The target is a GIY-YIG domain-containing protein from Flavobacteriaceae.

Target sequence: MIQNPVFTIKKFDFDSSLVDEFNNIHYVKDLWPIVYILSDGNVNEAYIGETTDAYARMSSHLKNNIKNKLTAIHLISSEKFNKSATLDIESNLIKYISGDGQYKLINGNIGLV

Starting antibody Fv, numbered sequentially along its heavy (H:) and light (L:) chains: VH: EVQLEQSGAELMKPGASVKISCKATGYTFTNNPIEWIKQRPGHSLEWIGEIFPKDGESYYNEKVKGKVTFTADASSNTAYMQLSSLTSEDSAVYYCARLSFKDDYWGQGTTLTVSS VL: DIELTQSPATLSVTPGDSVSLSCRASQSISSLLHWYQQKSHESPRLLIKYAKRLISGIPSRFSGSGSGTDFTLSINSVETEDFGVYFCQQDYAFPLTFGGGTKLDIK

Backbone model:
């Protein structure tokens, strides 16, 4: 039974302004484990991941010519997160969104140049 | 406390292949990308690409397409760069680096000399 | 690719002088520009991140300014330990690129 608000979800535009936004987010600065969703509602594409360094990961995605076409990011955090929890949440989100069918996940299309 | 230790200098013949290693300590290896940078004598720094050790996701400078392959071994906390079909243009110092929000950490460099 | 043009190529000064080094990007890169110092036979040393943020342990005589396409590294009252080559690097898009460098020499 999960009824308390142990999660924080923050949405940002996915662009170069994130550097300034991340300076104001203490769990990003503290390298806390997080889950994130990159998305674009115009083409219904999404990418789901987890990281303990949101800056490094988002900076790479913003420079990537496939993922930098996505326009929004949701950062999901909790003081109860650890590496195991974020991996489990990432895996379950991938299964849920794949089964839902509203968004095409691009998680398997990266790394080709 | 973060340290990147690179393999030693290499002297190679044209046409050969070489594999340069970069061992990371003092942080969680799988959380951050490793950048690879080339510097020829008298030239500026040239970004070769990056690898995320968690899943092997890699991005390469188009100028090195077909020349360079990145790998990473999470069990040994080591990233690797392989250069193939070596020419004299590959003679350079090669750095691995971890670039972060707050600070950068650079390996000591690996000198590659390719001569006939 | 985003080109970074550094000027001057060489700058000769006397210790105690104040100097400014220029880096110009071929397109807007917001504030995603970093400054490095490199001395002979050493790895690059990060001085400033995001155009203006001085890195911990770097002397306060170093400062950065600019955004968009025009960026400046300033050194107030140069010391003998400051001589070397200075590079700018953009962190806006792959491929990451570096400027050609400015060599700071003793006059």

All structures and binding effects described here were computed rather than measured.

The first candidate changed L:tyrosine 92 to asparagine and L:phenylalanine 94 to isoleucine, and computed binding went down relative to the starting design, which remained the reference. These CDR-L3 rings had rested against the target, L:Tyr92 on its Ser16 and L:Phe94 on its Ser60 and Lys63. Losing aromatic surface may have mattered, but the candidate could not be placed reliably enough to tell.

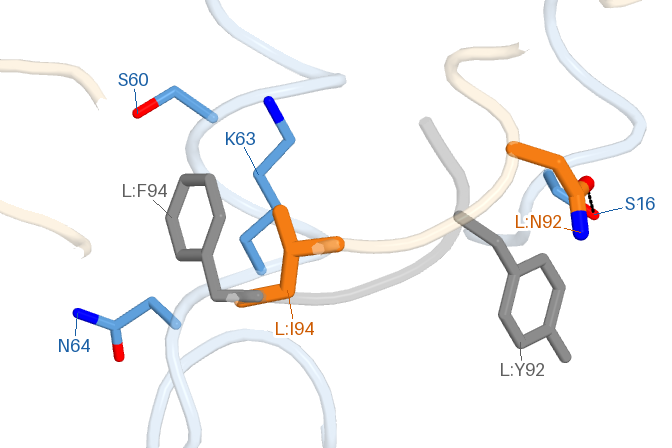
L:tyrosine 92 to asparagine and L:phenylalanine 94 to isoleucine, with old side chains gray, new ones orange, and target Ser16, Ser60 and Lys63 blue. Dashes in these pictures mark polar contacts in a single prediction; the text goes by what most predictions agree on, which may be fewer bonds.

Changing H:tyrosine 59 to isoleucine and H:serine 100 to aspartate left predicted binding about the same. In CDR-H2, isoleucine gave up the tyrosine's hydrogen bonds to target Asn64 and Lys67, while position 100 in CDR-H3 only grazed the target either way. Those bonds may be dispensable, unless the aspartate compensated. Neither change was kept.

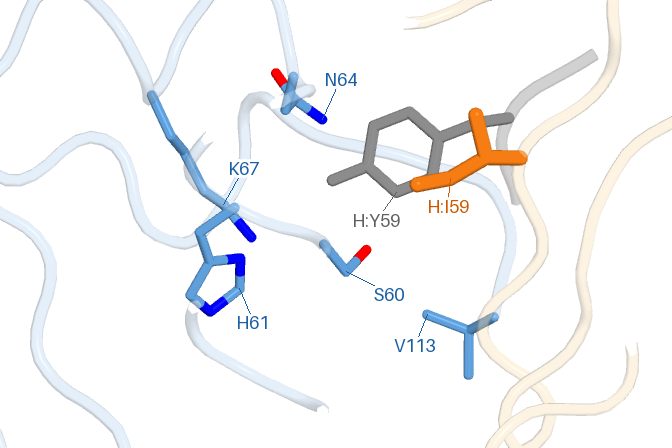
H:tyrosine 59 to isoleucine, near target Ser60, Asn64 and Lys67.

H:lysine 102 to aspartate, in CDR-H3, made little difference to expected affinity and was not retained. The lysine had donated a hydrogen bond to the backbone of target Lys29, whereas aspartate found no lasting partner. Tolerance of a charge reversal suggests that this bond contributed little.

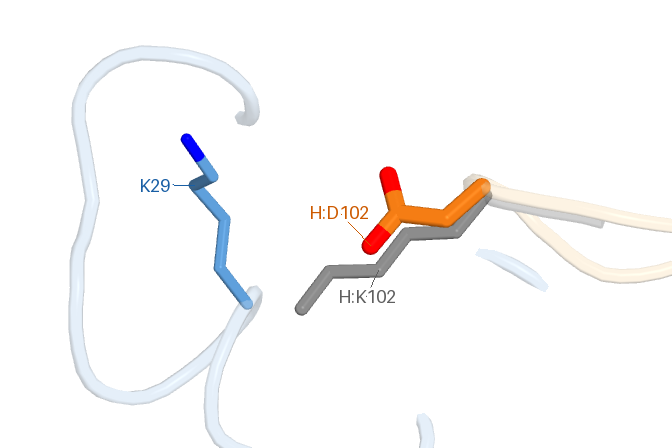
H:lysine 102 to aspartate, beside target Lys29.

Next, H:serine 100 to threonine was predicted to improve binding and became the reference. Serine had brushed target Asp53 and Tyr55, and threonine brushed only the latter, so direct contacts do not explain the gain. Elsewhere, H:Asn31 gained packing against target Leu31 and H:Phe52 against target Ala56, although H:Lys54 lost its salt bridge to target Glu90. Threonine's branched side chain may have steadied the loop.

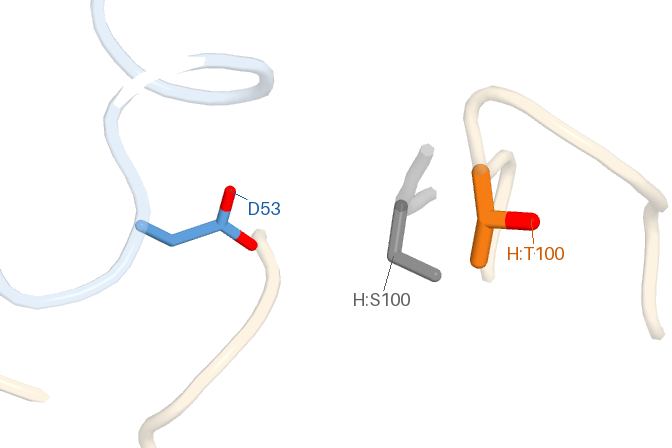
H:serine 100 to threonine, with target Asp53.

With H:asparagine 31 to glutamine and H:phenylalanine 52 to tryptophan, computed binding went down, and the reference stood. H:Asn31 in CDR-H1 had lain against target Leu31, and H:Phe52 in CDR-H2 against target Ala56, Arg57 and Ser60. Both replacements were larger, but the modelled complex was uncertain and neither could be blamed individually.

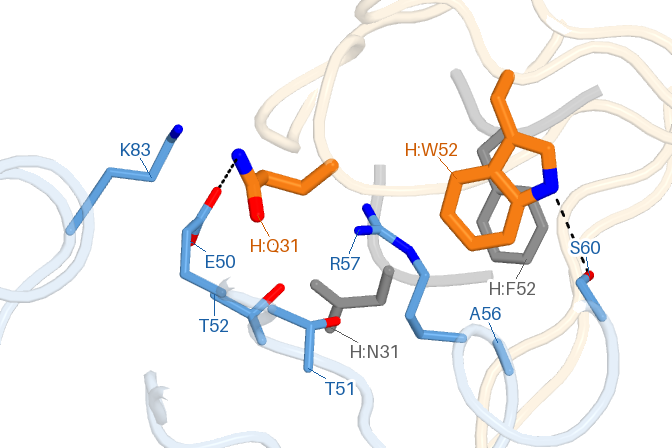
H:asparagine 31 to glutamine and H:phenylalanine 52 to tryptophan, around target Thr52, Ala56, Arg57 and Ser60.

On its own, L:phenylalanine 94 to glutamine was expected to reduce affinity sharply and was discarded. The phenylalanine had covered target Ser60 and Lys63, also sharing a main-chain hydrogen bond with the lysine. No dependable binding arrangement emerged for glutamine. A flexible, polar amide is probably a poor substitute for a ring lying against lysine's hydrocarbon stem.

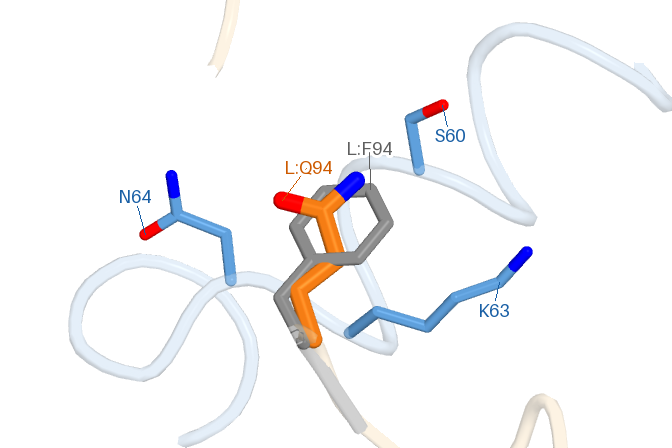
L:phenylalanine 94 to glutamine, near target Ser60, Lys63 and Asn64.

Pairing H:aspartate 55 to threonine with L:leucine 32 to tyrosine was predicted to impair binding, so neither went forward. H:Asp55 in CDR-H2 had formed a salt bridge with target Arg57, while L:Leu32 in CDR-L1 had skimmed target Ser16 and Val19. The new contacts could not be established, leaving both lost charge and added bulk as possible causes.

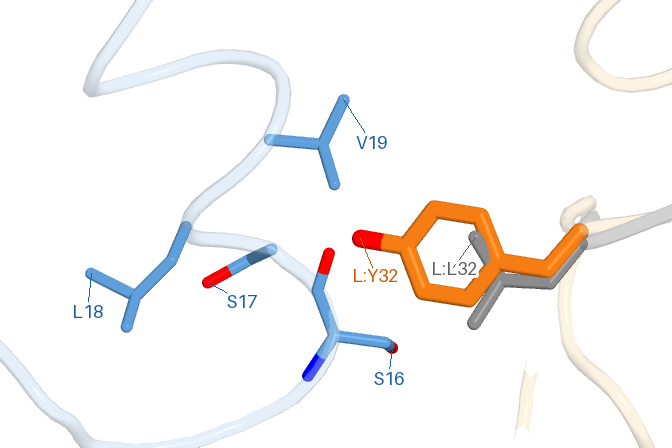
L:leucine 32 to tyrosine, alongside target Ser16 through Val19.

H:proline 33 to leucine came with H:phenylalanine 101 to tyrosine, and computed binding went up, making this candidate the reference. In CDR-H1, leucine preserved proline's contact with target Ala56. In CDR-H3, the ring went from contacting target Val19, Asn23 and Tyr55 to target Lys29 and Tyr55. The binder also shifted, bringing H:Thr28 against target Lys83 and letting H:Asn31 hydrogen-bond to target Glu50, while H:Asn32 lost its bond to target Asp53. The benefit may have come from this reseating, which either change could have caused.

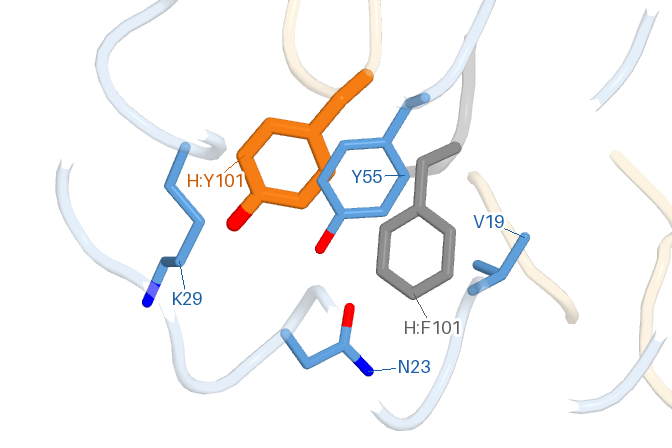
H:phenylalanine 101 to tyrosine, among target Val19, Asn23, Lys29 and Tyr55.

The combination of H:phenylalanine 52 to tryptophan and L:tyrosine 50 to asparagine was expected to enhance affinity greatly, and both entered the reference. The broader indole kept the contact with target Arg57 and also reached target Thr51. In CDR-L2, asparagine traded packing against target Val19 and Tyr55 for a hydrogen bond to that tyrosine, and neighbouring L:Lys49 settled against its ring. The same tryptophan had fared poorly alongside H:Gln31, so either that companion was responsible or the surroundings now suited it better.

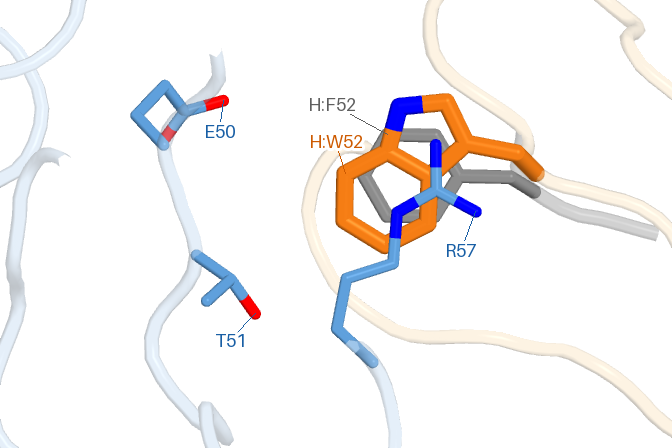
H:phenylalanine 52 to tryptophan, with target Glu50, Thr51 and Arg57.

Changing H:arginine 98 to glycine and H:tyrosine 101 to arginine, both in CDR-H3, sent computed binding far down, and the pair was dropped. H:Arg98 had only grazed target Leu31, and glycine made no persistent contact. H:Tyr101 had nestled among target Asn23, Lys29 and Tyr55, hydrogen-bonding to Asn23 and, through its own backbone, to target Asp53. Arginine scarcely reached target Val28, Leu31 and Tyr55, and the binder moved. Losing the ring is a plausible cause, though glycine could also have loosened the loop.

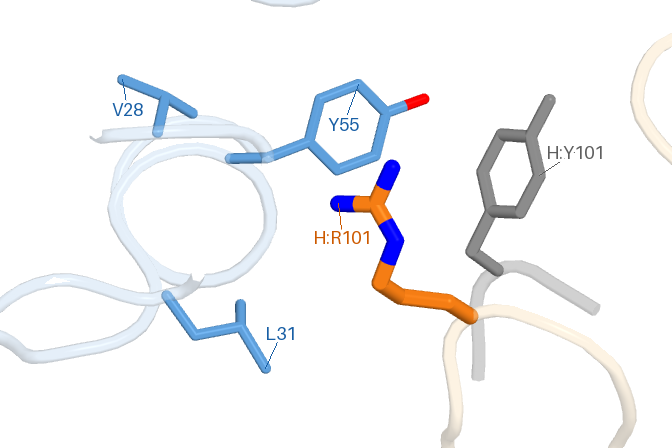
H:tyrosine 101 to arginine, near target Val28, Leu31 and Tyr55.

Reverting H:tryptophan 52 to phenylalanine and H:tyrosine 101 to phenylalanine was predicted to impair binding. H:Phe52 retained target Arg57 but lost target Thr51. H:Phe101 kept the packing and backbone bond but, lacking a hydroxyl, lost the hydrogen bond to target Asn23. Either loss could account for the decline, and the reference was unchanged.

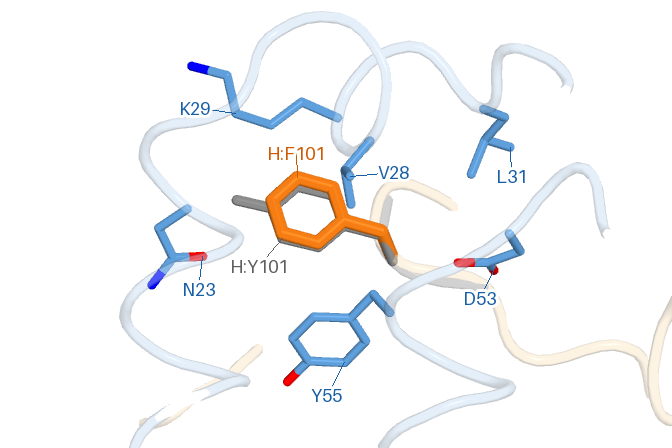
H:tyrosine 101 to phenylalanine, with target Asn23, Lys29, Asp53 and Tyr55.

A framework change, L:lysine 49 to tyrosine, was expected to reduce affinity substantially and was rejected. Lysine had lain against target Tyr55, whereas tyrosine made only glancing contact with it and target Asn23. H:Tyr101 also lost its bond to target Asn23, and H:Thr100 its packing against target Leu31. This suggests that a rigid ring fitted less well than the flexible, cationic chain and disturbed CDR-H3.

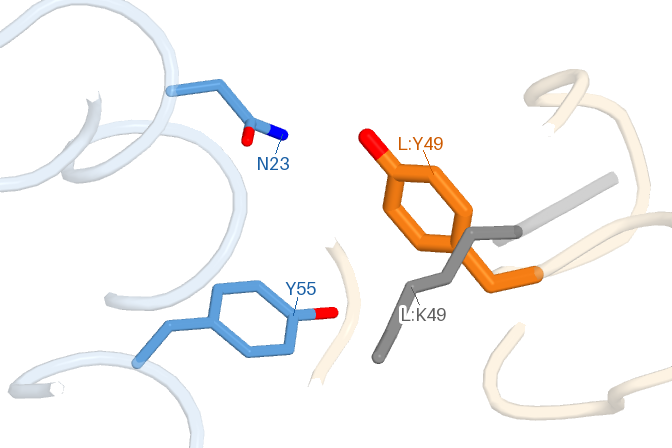
L:lysine 49 to tyrosine, beside target Asn23 and Tyr55.

For H:glutamate 57 to aspartate plus L:aspartate 91 to glutamate, computed binding went down steeply, and the reference held. The shorter acid in CDR-H2 kept its salt bridges to target Arg57 and Lys67, but the longer one in CDR-L3 lost its bridge to target Lys63. CDR-H1 also lost contacts with target Glu50. Since both charges were preserved, side-chain length seems to have mattered, perhaps most at L:Asp91.

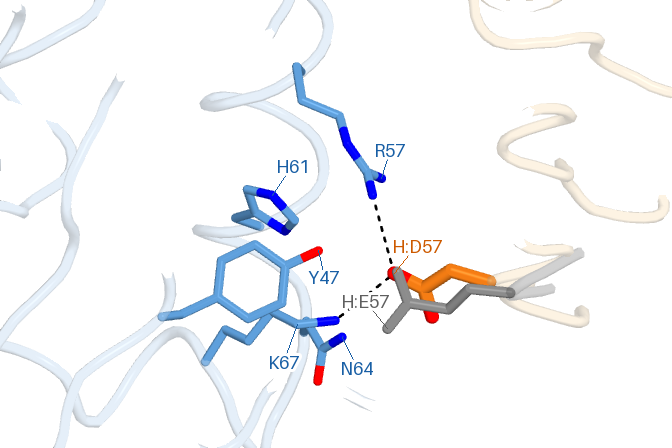
H:glutamate 57 to aspartate, near target Arg57, His61 and Lys67.

A candidate carrying H:tryptophan 52 to tyrosine and L:phenylalanine 94 to methionine was predicted to impair binding and was set aside. Tyrosine stayed against target Arg57 but exchanged the target Thr51 contact for a hydrogen bond to the backbone of target Glu50. Methionine still contacted target Lys63. Less aromatic surface at either site may explain the result.

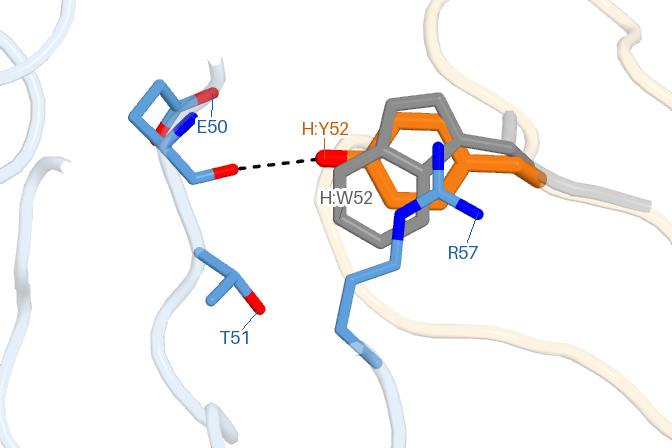
H:tryptophan 52 to tyrosine, with target Glu50, Thr51 and Arg57.

Together, H:glutamate 57 to proline and L:phenylalanine 94 to tyrosine were expected to reduce affinity severely, and neither was adopted. Proline removed the charge that had paired with target Arg57 and Lys67 and restricted the backbone, while tyrosine added a hydroxyl to the ring beside target Lys63. Without a trustworthy model of the complex, their effects could not be separated.

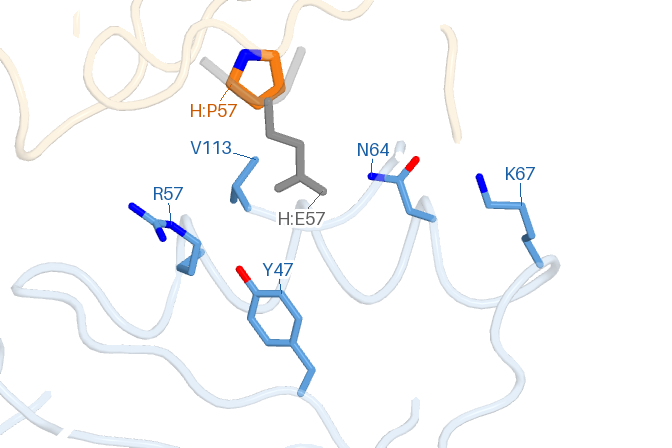
H:glutamate 57 to proline, among target Tyr47, Arg57, Asn64 and Lys67.

The best design overall combined H:proline 33 to leucine, H:phenylalanine 52 to tryptophan, H:serine 100 to threonine, H:phenylalanine 101 to tyrosine and L:tyrosine 50 to asparagine. It was predicted to bind far better than the starting design, with a confidently modelled interface.

Final sequences: VH: EVQLEQSGAELMKPGASVKISCKATGYTFTNNLIEWIKQRPGHSLEWIGEIWPKDGESYYNEKVKGKVTFTADASSNTAYMQLSSLTSEDSAVYYCARLTYKDDYWGQGTTLTVSS VL: DIELTQSPATLSVTPGDSVSLSCRASQSISSLLHWYQQKSHESPRLLIKNAKRLISGIPSRFSGSGSGTDFTLSINSVETEDFGVYFCQQDYAFPLTFGGGTKLDIK

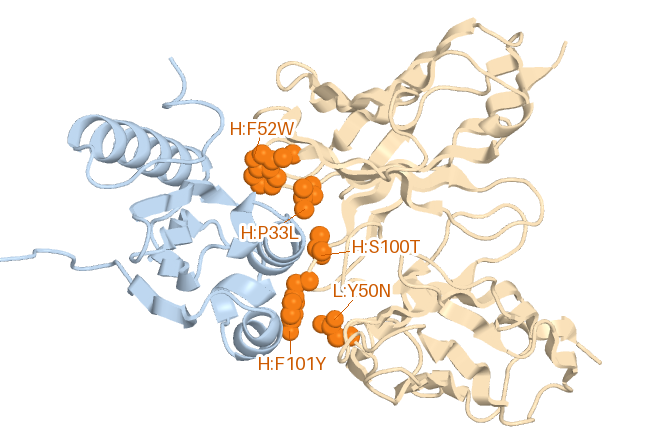
The final complex, with the target pale blue, the binder pale orange and side chains that differ from the start as orange spheres.

Against this target, the predictions favor three aromatic contacts: H:Trp52 on target Thr51 and Arg57, H:Tyr101 among target Asn23, Lys29 and Tyr55, and L:Phe94 on target Lys63. Of these, only L:Phe94 was tested alone. Single changes also support threonine over serine at H:100 and lysine over tyrosine at L:49, which engages target Tyr55 alongside the small, polar L:Asn50.

The favored design surrounds these contacts with complementary charges: H:Glu57 facing target Arg57 and Lys67, L:Asp91 facing target Lys63, and the never-varied H:Lys54 facing target Glu50 and Glu90. H:Asn31 adds hydrogen bonds along target Glu50 to Thr52. The predictions argue most directly against a polar amide at L:94 or a bulky ring at L:49. Paired changes also caution against removing the ring at H:101, shrinking H:Trp52, altering the length of the bridging acids, or putting glycine at H:98 or proline at H:57.